A binder for this site on a RidA family protein from an unclassified Epibacterium faces a problem of mixed chemistry. The surface, built from loops and a short stretch of helix, sets aromatic and other nonpolar side chains among charges of both signs. The binder has to cover the oily parts without stripping water from charged groups that then find no partner.

The target sequence is: MKIVRHPKGSEFEKEIGYARLVTADRWIFVSGTTGYNYATMEIEPEVEKQAGQCLENIGSALASVGASLQDVVRINYYLKHAEDFPACWPILSKTFGAHPPAATMIEASLAVPDMLIEIEVTALQPDS

The starting binder, a nanobody, is: EVQLVESGGGLVQAGGSLRLSCVASGITGGLFFMAWYRQPPGNERDWVATIYFDIIAYADSVKGRFTVSRDNAKNTLYLQMNSLEPEDTATYYCWDGVRQIWGQGTLVTVSS

All structures and binding outcomes here come from computation, not laboratory measurement. Residues are numbered sequentially along each chain, not by an antibody scheme.

Of the nanobody's three binding loops, CDR2 lies against target Phe12 and the stretch from Thr34 to Met41, while CDR1 and CDR3 reach target Ala111 to Pro113. Each trial modifies the current lead, initially this starting design, and is judged against it.

## Trial 1: Gly97Ile

Binder Gly97, in CDR3, only grazes target Val112 and Pro113. If Gly97Ile is made, the binder is predicted to bind worse. No reliable complex emerges, so contacts cannot explain why. A branched side chain may crowd the loop or restrict a backbone shape that glycine allows.

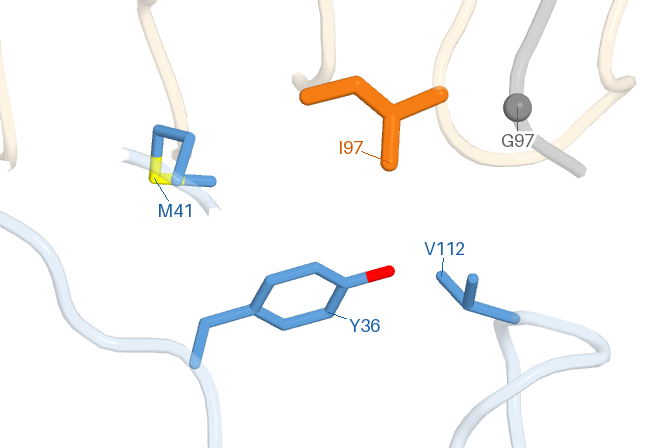
Gly97Ile, with the old side chain in gray, the new one in orange, and target Tyr36, Met41 and Val112 in blue. Here and below, any dashes link polar atoms that lie close in one sampled model; the description keeps to bonds found in a majority of the models.

## Trial 2: Thr50Asn/Asp54Ser/Ile55Thr

In CDR2, Thr50 rests on target Met41 and Ile55 on target Tyr38, while Asp54 skims target Ser10, Phe12 and Tyr18. For this variant, the modelled interface is far worse, and its placement is uncertain. Putting more polar groups against methionine and an aromatic ring plausibly costs hydrophobic contact.

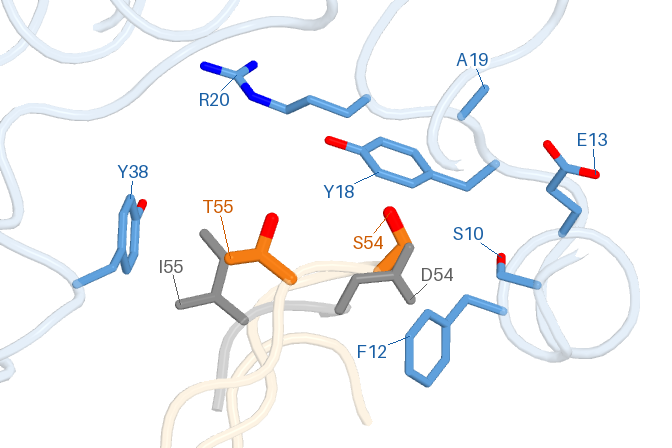
Asp54Ser and Ile55Thr near target Phe12, Tyr18, Arg20 and Tyr38.

## Trial 3: Tyr52Phe/Ala57Ser/Gln100Arg

Binder Tyr52 lies against target Thr34 and Met41, Ala57 against target Ala39, and Gln100 against target Pro113. Predicted binding after these changes is weaker. With no dependable structure, we cannot separate the effects of removing one hydroxyl, adding another and introducing a charge.

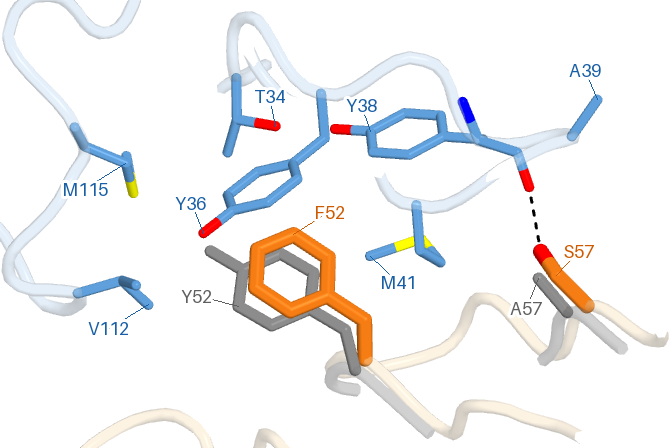
Tyr52Phe and Ala57Ser near target Thr34, Ala39 and Met41.

## Trial 4: Ala57Asn/Gly97Arg/Gln100Lys

Binder Ala57 meets target Ala39, Gly97 brushes target Val112 and Pro113, and Gln100 leans on that proline. The combination is a predicted loss for binding. The binder finds no convincing position, perhaps because two very small residues have both grown.

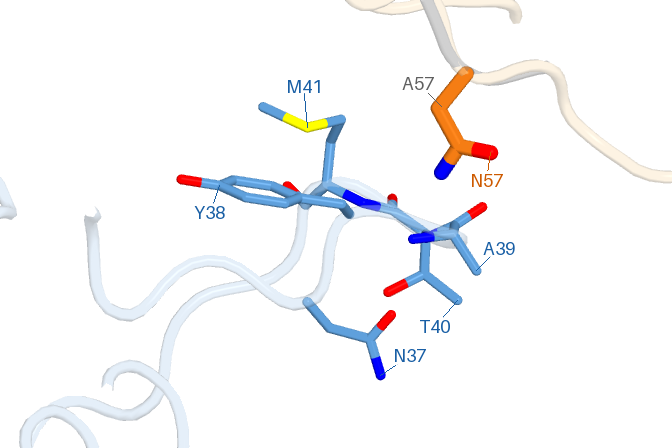
Ala57Asn, laid onto the earlier design's pose, near target Tyr38, Ala39 and Met41.

## Trial 5: Tyr52Leu/Ala57Ile/Gly97Trp

Hydrophobic residues replace binder Tyr52, on target Thr34 and Met41, Ala57, on target Ala39, and Gly97, near target Val112. With these changes, the binder is expected to bind worse. The geometry is unresolved, but the result suggests that added nonpolar surface is of little use unless its shape fits.

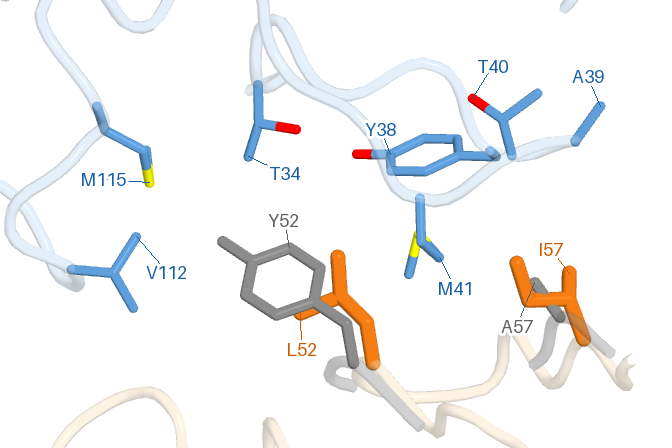
Tyr52Leu and Ala57Ile near target Thr34, Ala39 and Met41.

## Trial 6: Asp54Tyr

Binder Asp54 makes only glancing contact with target Ser10, Phe12 and Tyr18. The Asp54Tyr variant is computed to bind about as well, and the starting design remains the current lead.

The new ring meets target Phe12, Tyr18 and Arg20, with a hydrogen bond to the arginine. However, binder Tyr52 loses its packing against target Met41, as does binder Asn72 against target Glu15. Gains and losses may simply cancel.

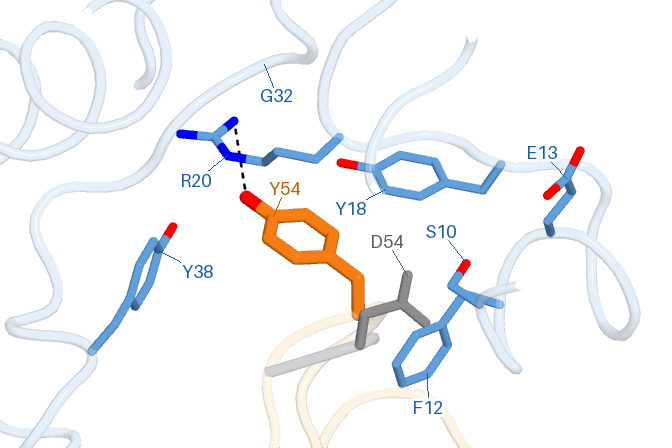
Asp54Tyr near target Phe12, Tyr18 and Arg20.

## Trial 7: Tyr52Met

Binder Tyr52 holds a rigid, hydroxyl-tipped ring against target Thr34 and Met41. Predicted binding after Tyr52Met is far stronger, and this becomes the current lead.

Methionine settles among target Tyr36, Tyr38 and Met41. Nearby, binder Asp54 gains a hydrogen bond to target Tyr18, and binder Ala57 reaches target Met41. A likely reading is that a side chain without the hydroxyl suits this nonpolar cluster and lets the whole loop seat better.

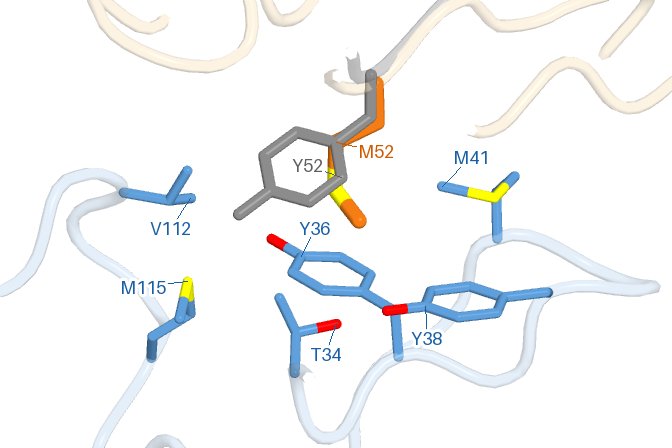
Tyr52Met near target Tyr36, Tyr38 and Met41.

## Trial 8: Phe33Leu/Asp54Ser/Tyr58Arg

Binder Phe33 covers target Tyr36 and Val112, while Tyr58 hardly reaches target Ala39. Asp54 now has both its hydrogen bond to target Tyr18 and a salt bridge to target Arg20, though it sits near the like-charged target Glu13. This set is a large predicted loss for binding. No trustworthy complex results; losing the ring, the carboxylate or both could be responsible.

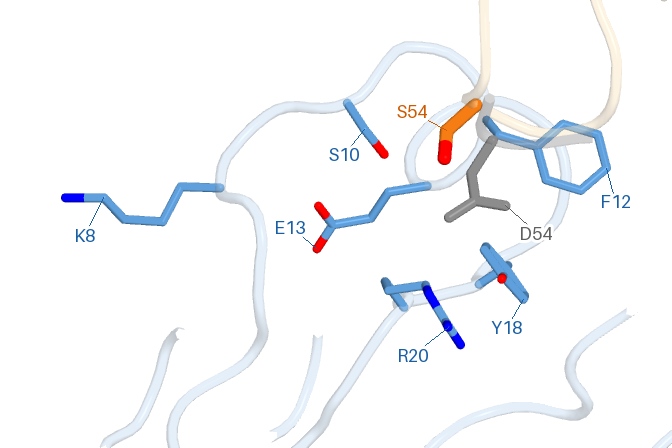
Asp54Ser near target Glu13, Tyr18 and Arg20.

## Trial 9: Thr50Ser/Met52Asp/Ile55Val

Binder Thr50 touches target Met41, Met52 occupies the nonpolar cluster, and Ile55 contacts target Lys8 and Tyr38. If these changes are made, the binder is predicted to bind far worse. Its orientation is uncertain. Asp52 is the chief suspect, since burying an unpaired charge is costly, but the other changes also trim packing surface.

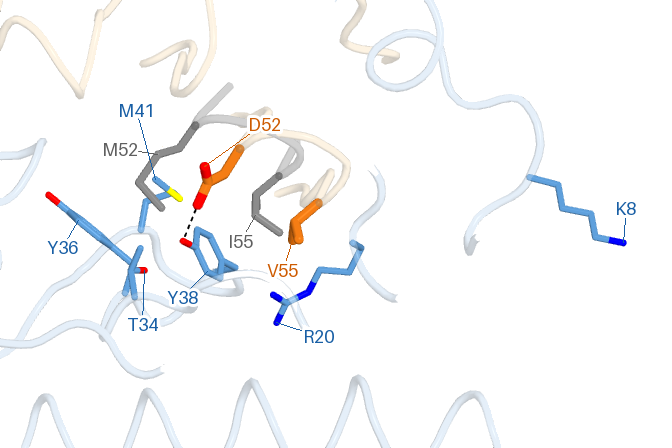
Met52Asp and Ile55Val near target Lys8, Tyr36, Tyr38 and Met41.

## Trial 10: Ile55Tyr

Binder Ile55 presents a compact hydrocarbon to target Lys8 and Tyr38. For the Ile55Tyr variant, the modelled interface is worse. Tyrosine keeps both contacts and adds a hydrogen bond to target Arg20, so the contacts do not explain the decline. An extra hydrogen bond need not be a net gain, because its partners first give up water.

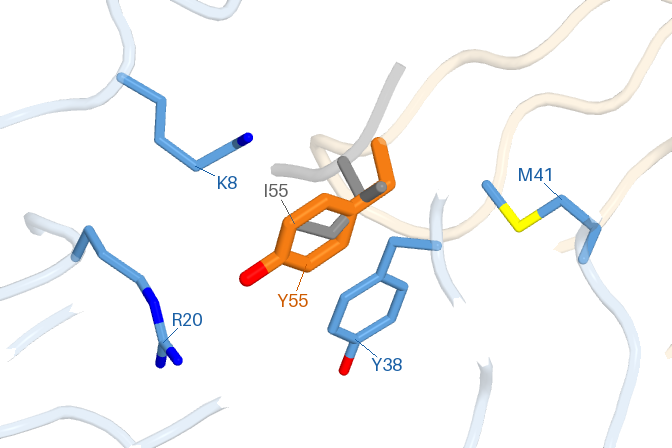
Ile55Tyr near target Lys8, Arg20 and Tyr38.

## Trial 11: Ile55Glu

The same isoleucine, against target Lys8 and Tyr38, now becomes an acid. Computed binding after Ile55Glu is weaker. Glutamate forms a salt bridge with Lys8 and stays on Tyr38, but binder Met52 loses contact with that tyrosine. The ion pair probably fails to repay the disturbed packing.

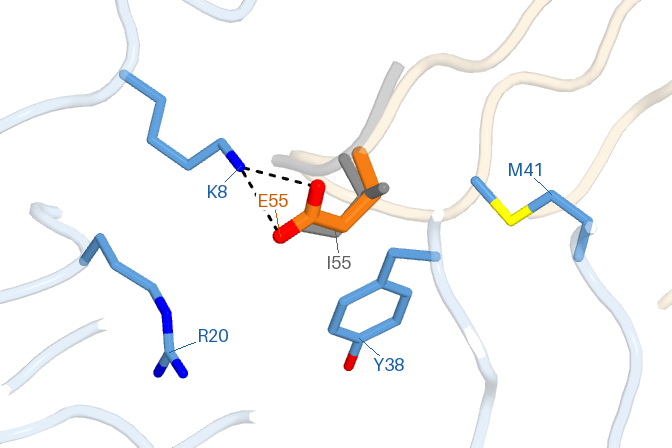
Ile55Glu near target Lys8 and Tyr38.

## Trial 12: Phe32Leu

In the current lead, Phe32 of CDR1 rests against target Phe12. Phe32Leu is roughly binding-neutral in the prediction and is not kept. Leucine makes no lasting target contact, which suggests that the ring contributes little in this design.

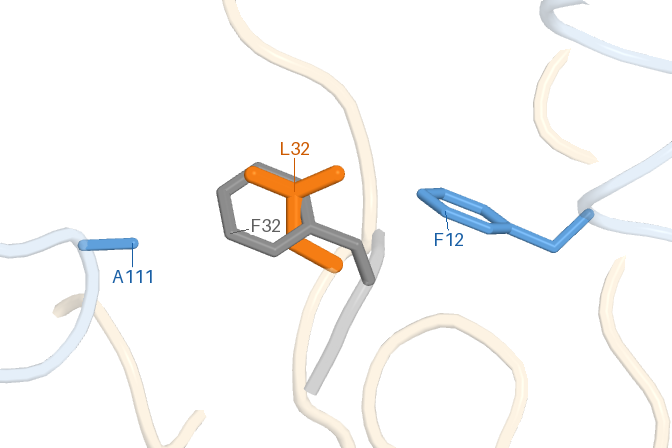
Phe32Leu near target Phe12 and Ala111.

## Trial 13: Phe33Tyr/Ile55Leu/Gln100Leu

Binder Phe33 contacts target Tyr36 and Val112, and Ile55 target Lys8 and Tyr38. Gln100 lies on target Pro113 and hydrogen-bonds to target Asp114. With all three replaced, the binder is expected to bind far worse. No clear binding mode appears. Possible causes include a buried hydroxyl at 33, altered branching at 55 and the loss of a polar partner for Asp114.

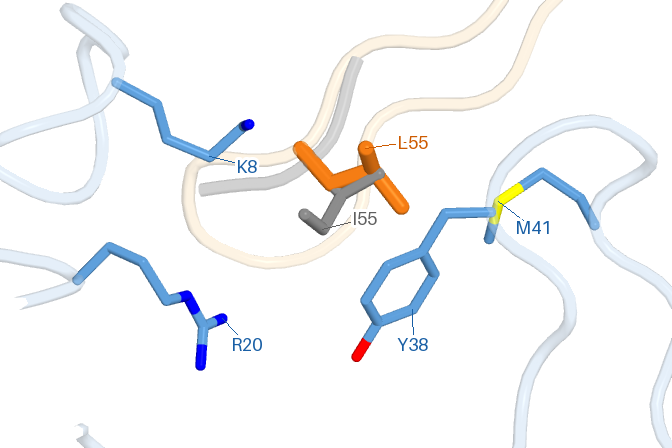
Ile55Leu, laid onto the earlier design's pose, near target Lys8 and Tyr38.

## Trial 14: Phe53Leu/Ala57Gly/Tyr58Ser

Binder Phe53 spans target Phe12 and Val112, Ala57 touches target Met41, and Tyr58 grazes target Ala39. For this variant, the predicted interface is worse. Leu53 retains only Phe12, Gly57 leaves Met41 and merely brushes target Tyr38, and Ser58 stays peripheral. The smaller side chains probably cover too little nonpolar surface.

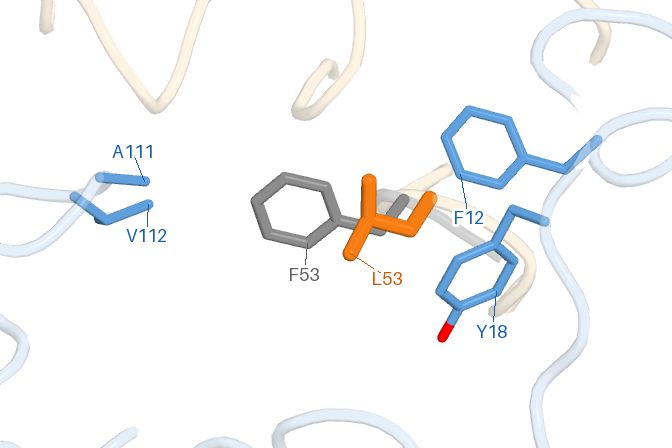
Phe53Leu near target Phe12 and Val112.

## Trial 15: Asp54Asn/Gly97Asn/Val98Ile

Binder Asp54 bonds to target Tyr18 and Arg20, while Gly97 and Val98 sit at the fringe of target Val112 and Pro113. Modelled binding after these changes is far weaker.

Asn54 lies against target Phe12 and Tyr18 without the salt bridge or hydrogen bond, and the new CDR3 residues remain marginal. Binder Phe33 gains target Met41, but binder Gln100 loses target Pro113 and Asp114. The damage therefore seems to involve both CDR2 and CDR3.

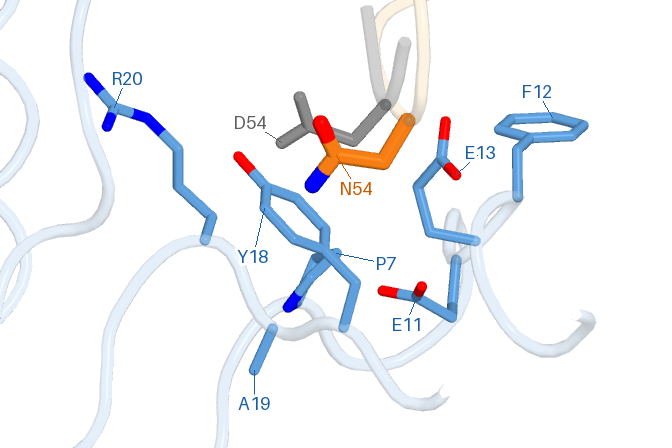
Asp54Asn near target Phe12, Tyr18 and Arg20.

## Trial 16: Asp54Asn

Here only binder Asp54, the partner of target Tyr18 and Arg20, is replaced. Asp54Asn is a predicted loss for binding. The amide again touches target Phe12 and Tyr18 but forms neither polar bond. Since the size is nearly unchanged, the charge appears valuable despite nearby target Glu13. The steeper fall in trial 15 implies that the CDR3 pair adds harm there.

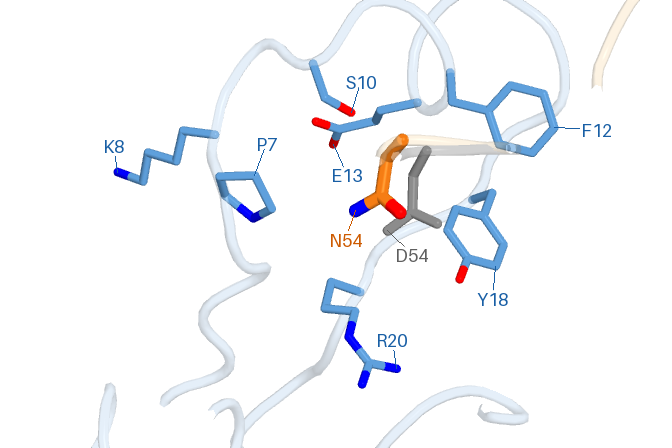
Asp54Asn near target Glu13, Tyr18 and Arg20.

## Trial 17: Gly30Leu/Asp54Glu/Ile55Tyr

Binder Gly30, in CDR1, has no stable target contact. Asp54 pairs with target Tyr18 and Arg20, and Ile55 meets target Lys8 and Tyr38. If these changes are made, the binder is predicted to bind better, and all three enter the current lead.

Leu30 reaches target Ile16 on the helix. Glu54 preserves both polar bonds and also touches Lys8, while Tyr55 keeps isoleucine's contacts and hydrogen-bonds to Arg20. Binder Trp47 loses target Thr40, and Met52 loses target Tyr38. Because Ile55Tyr alone is unfavorable, the benefit probably comes from Leu30, Glu54 or the way the changes work together.

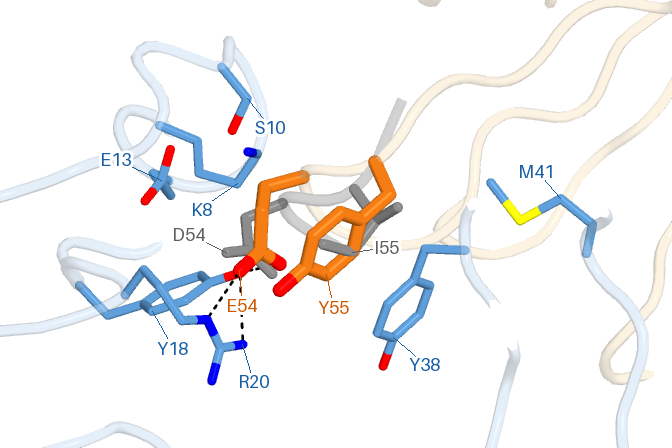
Asp54Glu and Ile55Tyr near target Lys8, Tyr18, Arg20 and Tyr38.

## Trial 18: Met34Leu/Met52Phe/Gln100Lys

Binder Met34 makes no persistent target contact, Met52 touches target Tyr36 and Met41, and Gln100 rests on target Pro113. For this variant, the computed interface is better, and it becomes the current lead.

Phe52 engages target Thr34, Tyr36, Tyr38, Met41 and Val112. Lys100 trades the proline contact for a salt bridge with target Asp114, and Leu34 stays out of the interface. Fuller packing and the ion pair may both help, but neither is isolated. Phe52 and Lys100 also appear in unfavorable trials 3 and 4, so a failed combination need not condemn each member.

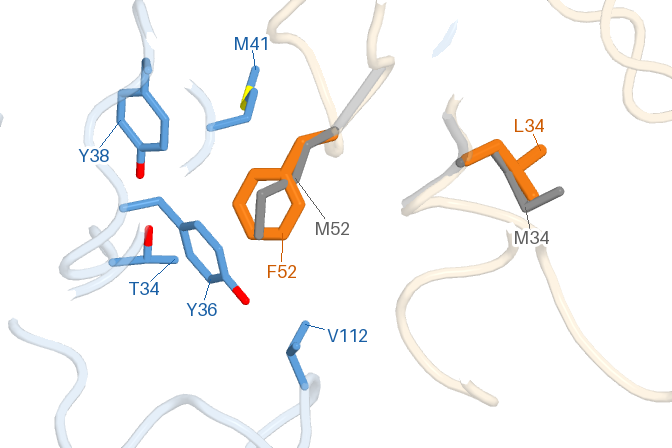
Met52Phe and Met34Leu, with target Thr34, Tyr36, Tyr38, Met41 and Val112.

## What this target asks of a binder

The best design is that of trial 18, predicted to bind far better than the start. Its net changes are Gly30Leu/Met34Leu/Tyr52Phe/Asp54Glu/Ile55Tyr/Gln100Lys.

Its sequence is: EVQLVESGGGLVQAGGSLRLSCVASGITGLLFFLAWYRQPPGNERDWVATIFFEYIAYADSVKGRFTVSRDNAKNTLYLQMNSLEPEDTATYYCWDGVRKIWGQGTLVTVSS

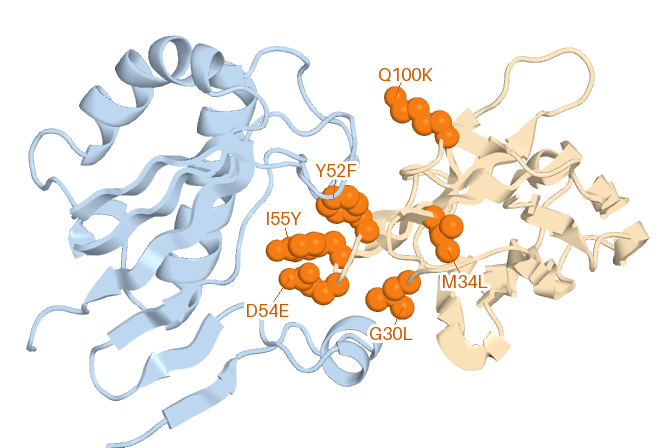
The final complex, with the target pale blue, the binder pale orange and the side chains that differ from the start as orange spheres.

The predictions favor an interface centred on CDR2, with methionine or phenylalanine at binder position 52 against target Tyr36, Tyr38 and Met41, and an acid at 54 facing target Tyr18 and Arg20. Position 55 covers target Lys8 and Tyr38 with isoleucine, or with tyrosine when accompanied by Leu30 and Glu54.

Around this centre, the favored design sets nonpolar Leu30, Phe32 and Phe53 against the target helix, Phe33 on target Tyr36 and Val112, and compact Thr50 and Ala57 on target Met41. Binder Lys100 pairs with target Asp114, and the untested framework residues Arg70 and Asn72 engage target Glu15.

The predictions argue against neutralizing the acid at 54 once it is paired, placing an acid at 55, or adding bulk at Gly97. Less directly, the combined changes warn against charge at 52 and against replacing Phe33, Phe53 or Ala57. A new hydrogen bond or salt bridge is not enough by itself, and is best judged together with the packing around it.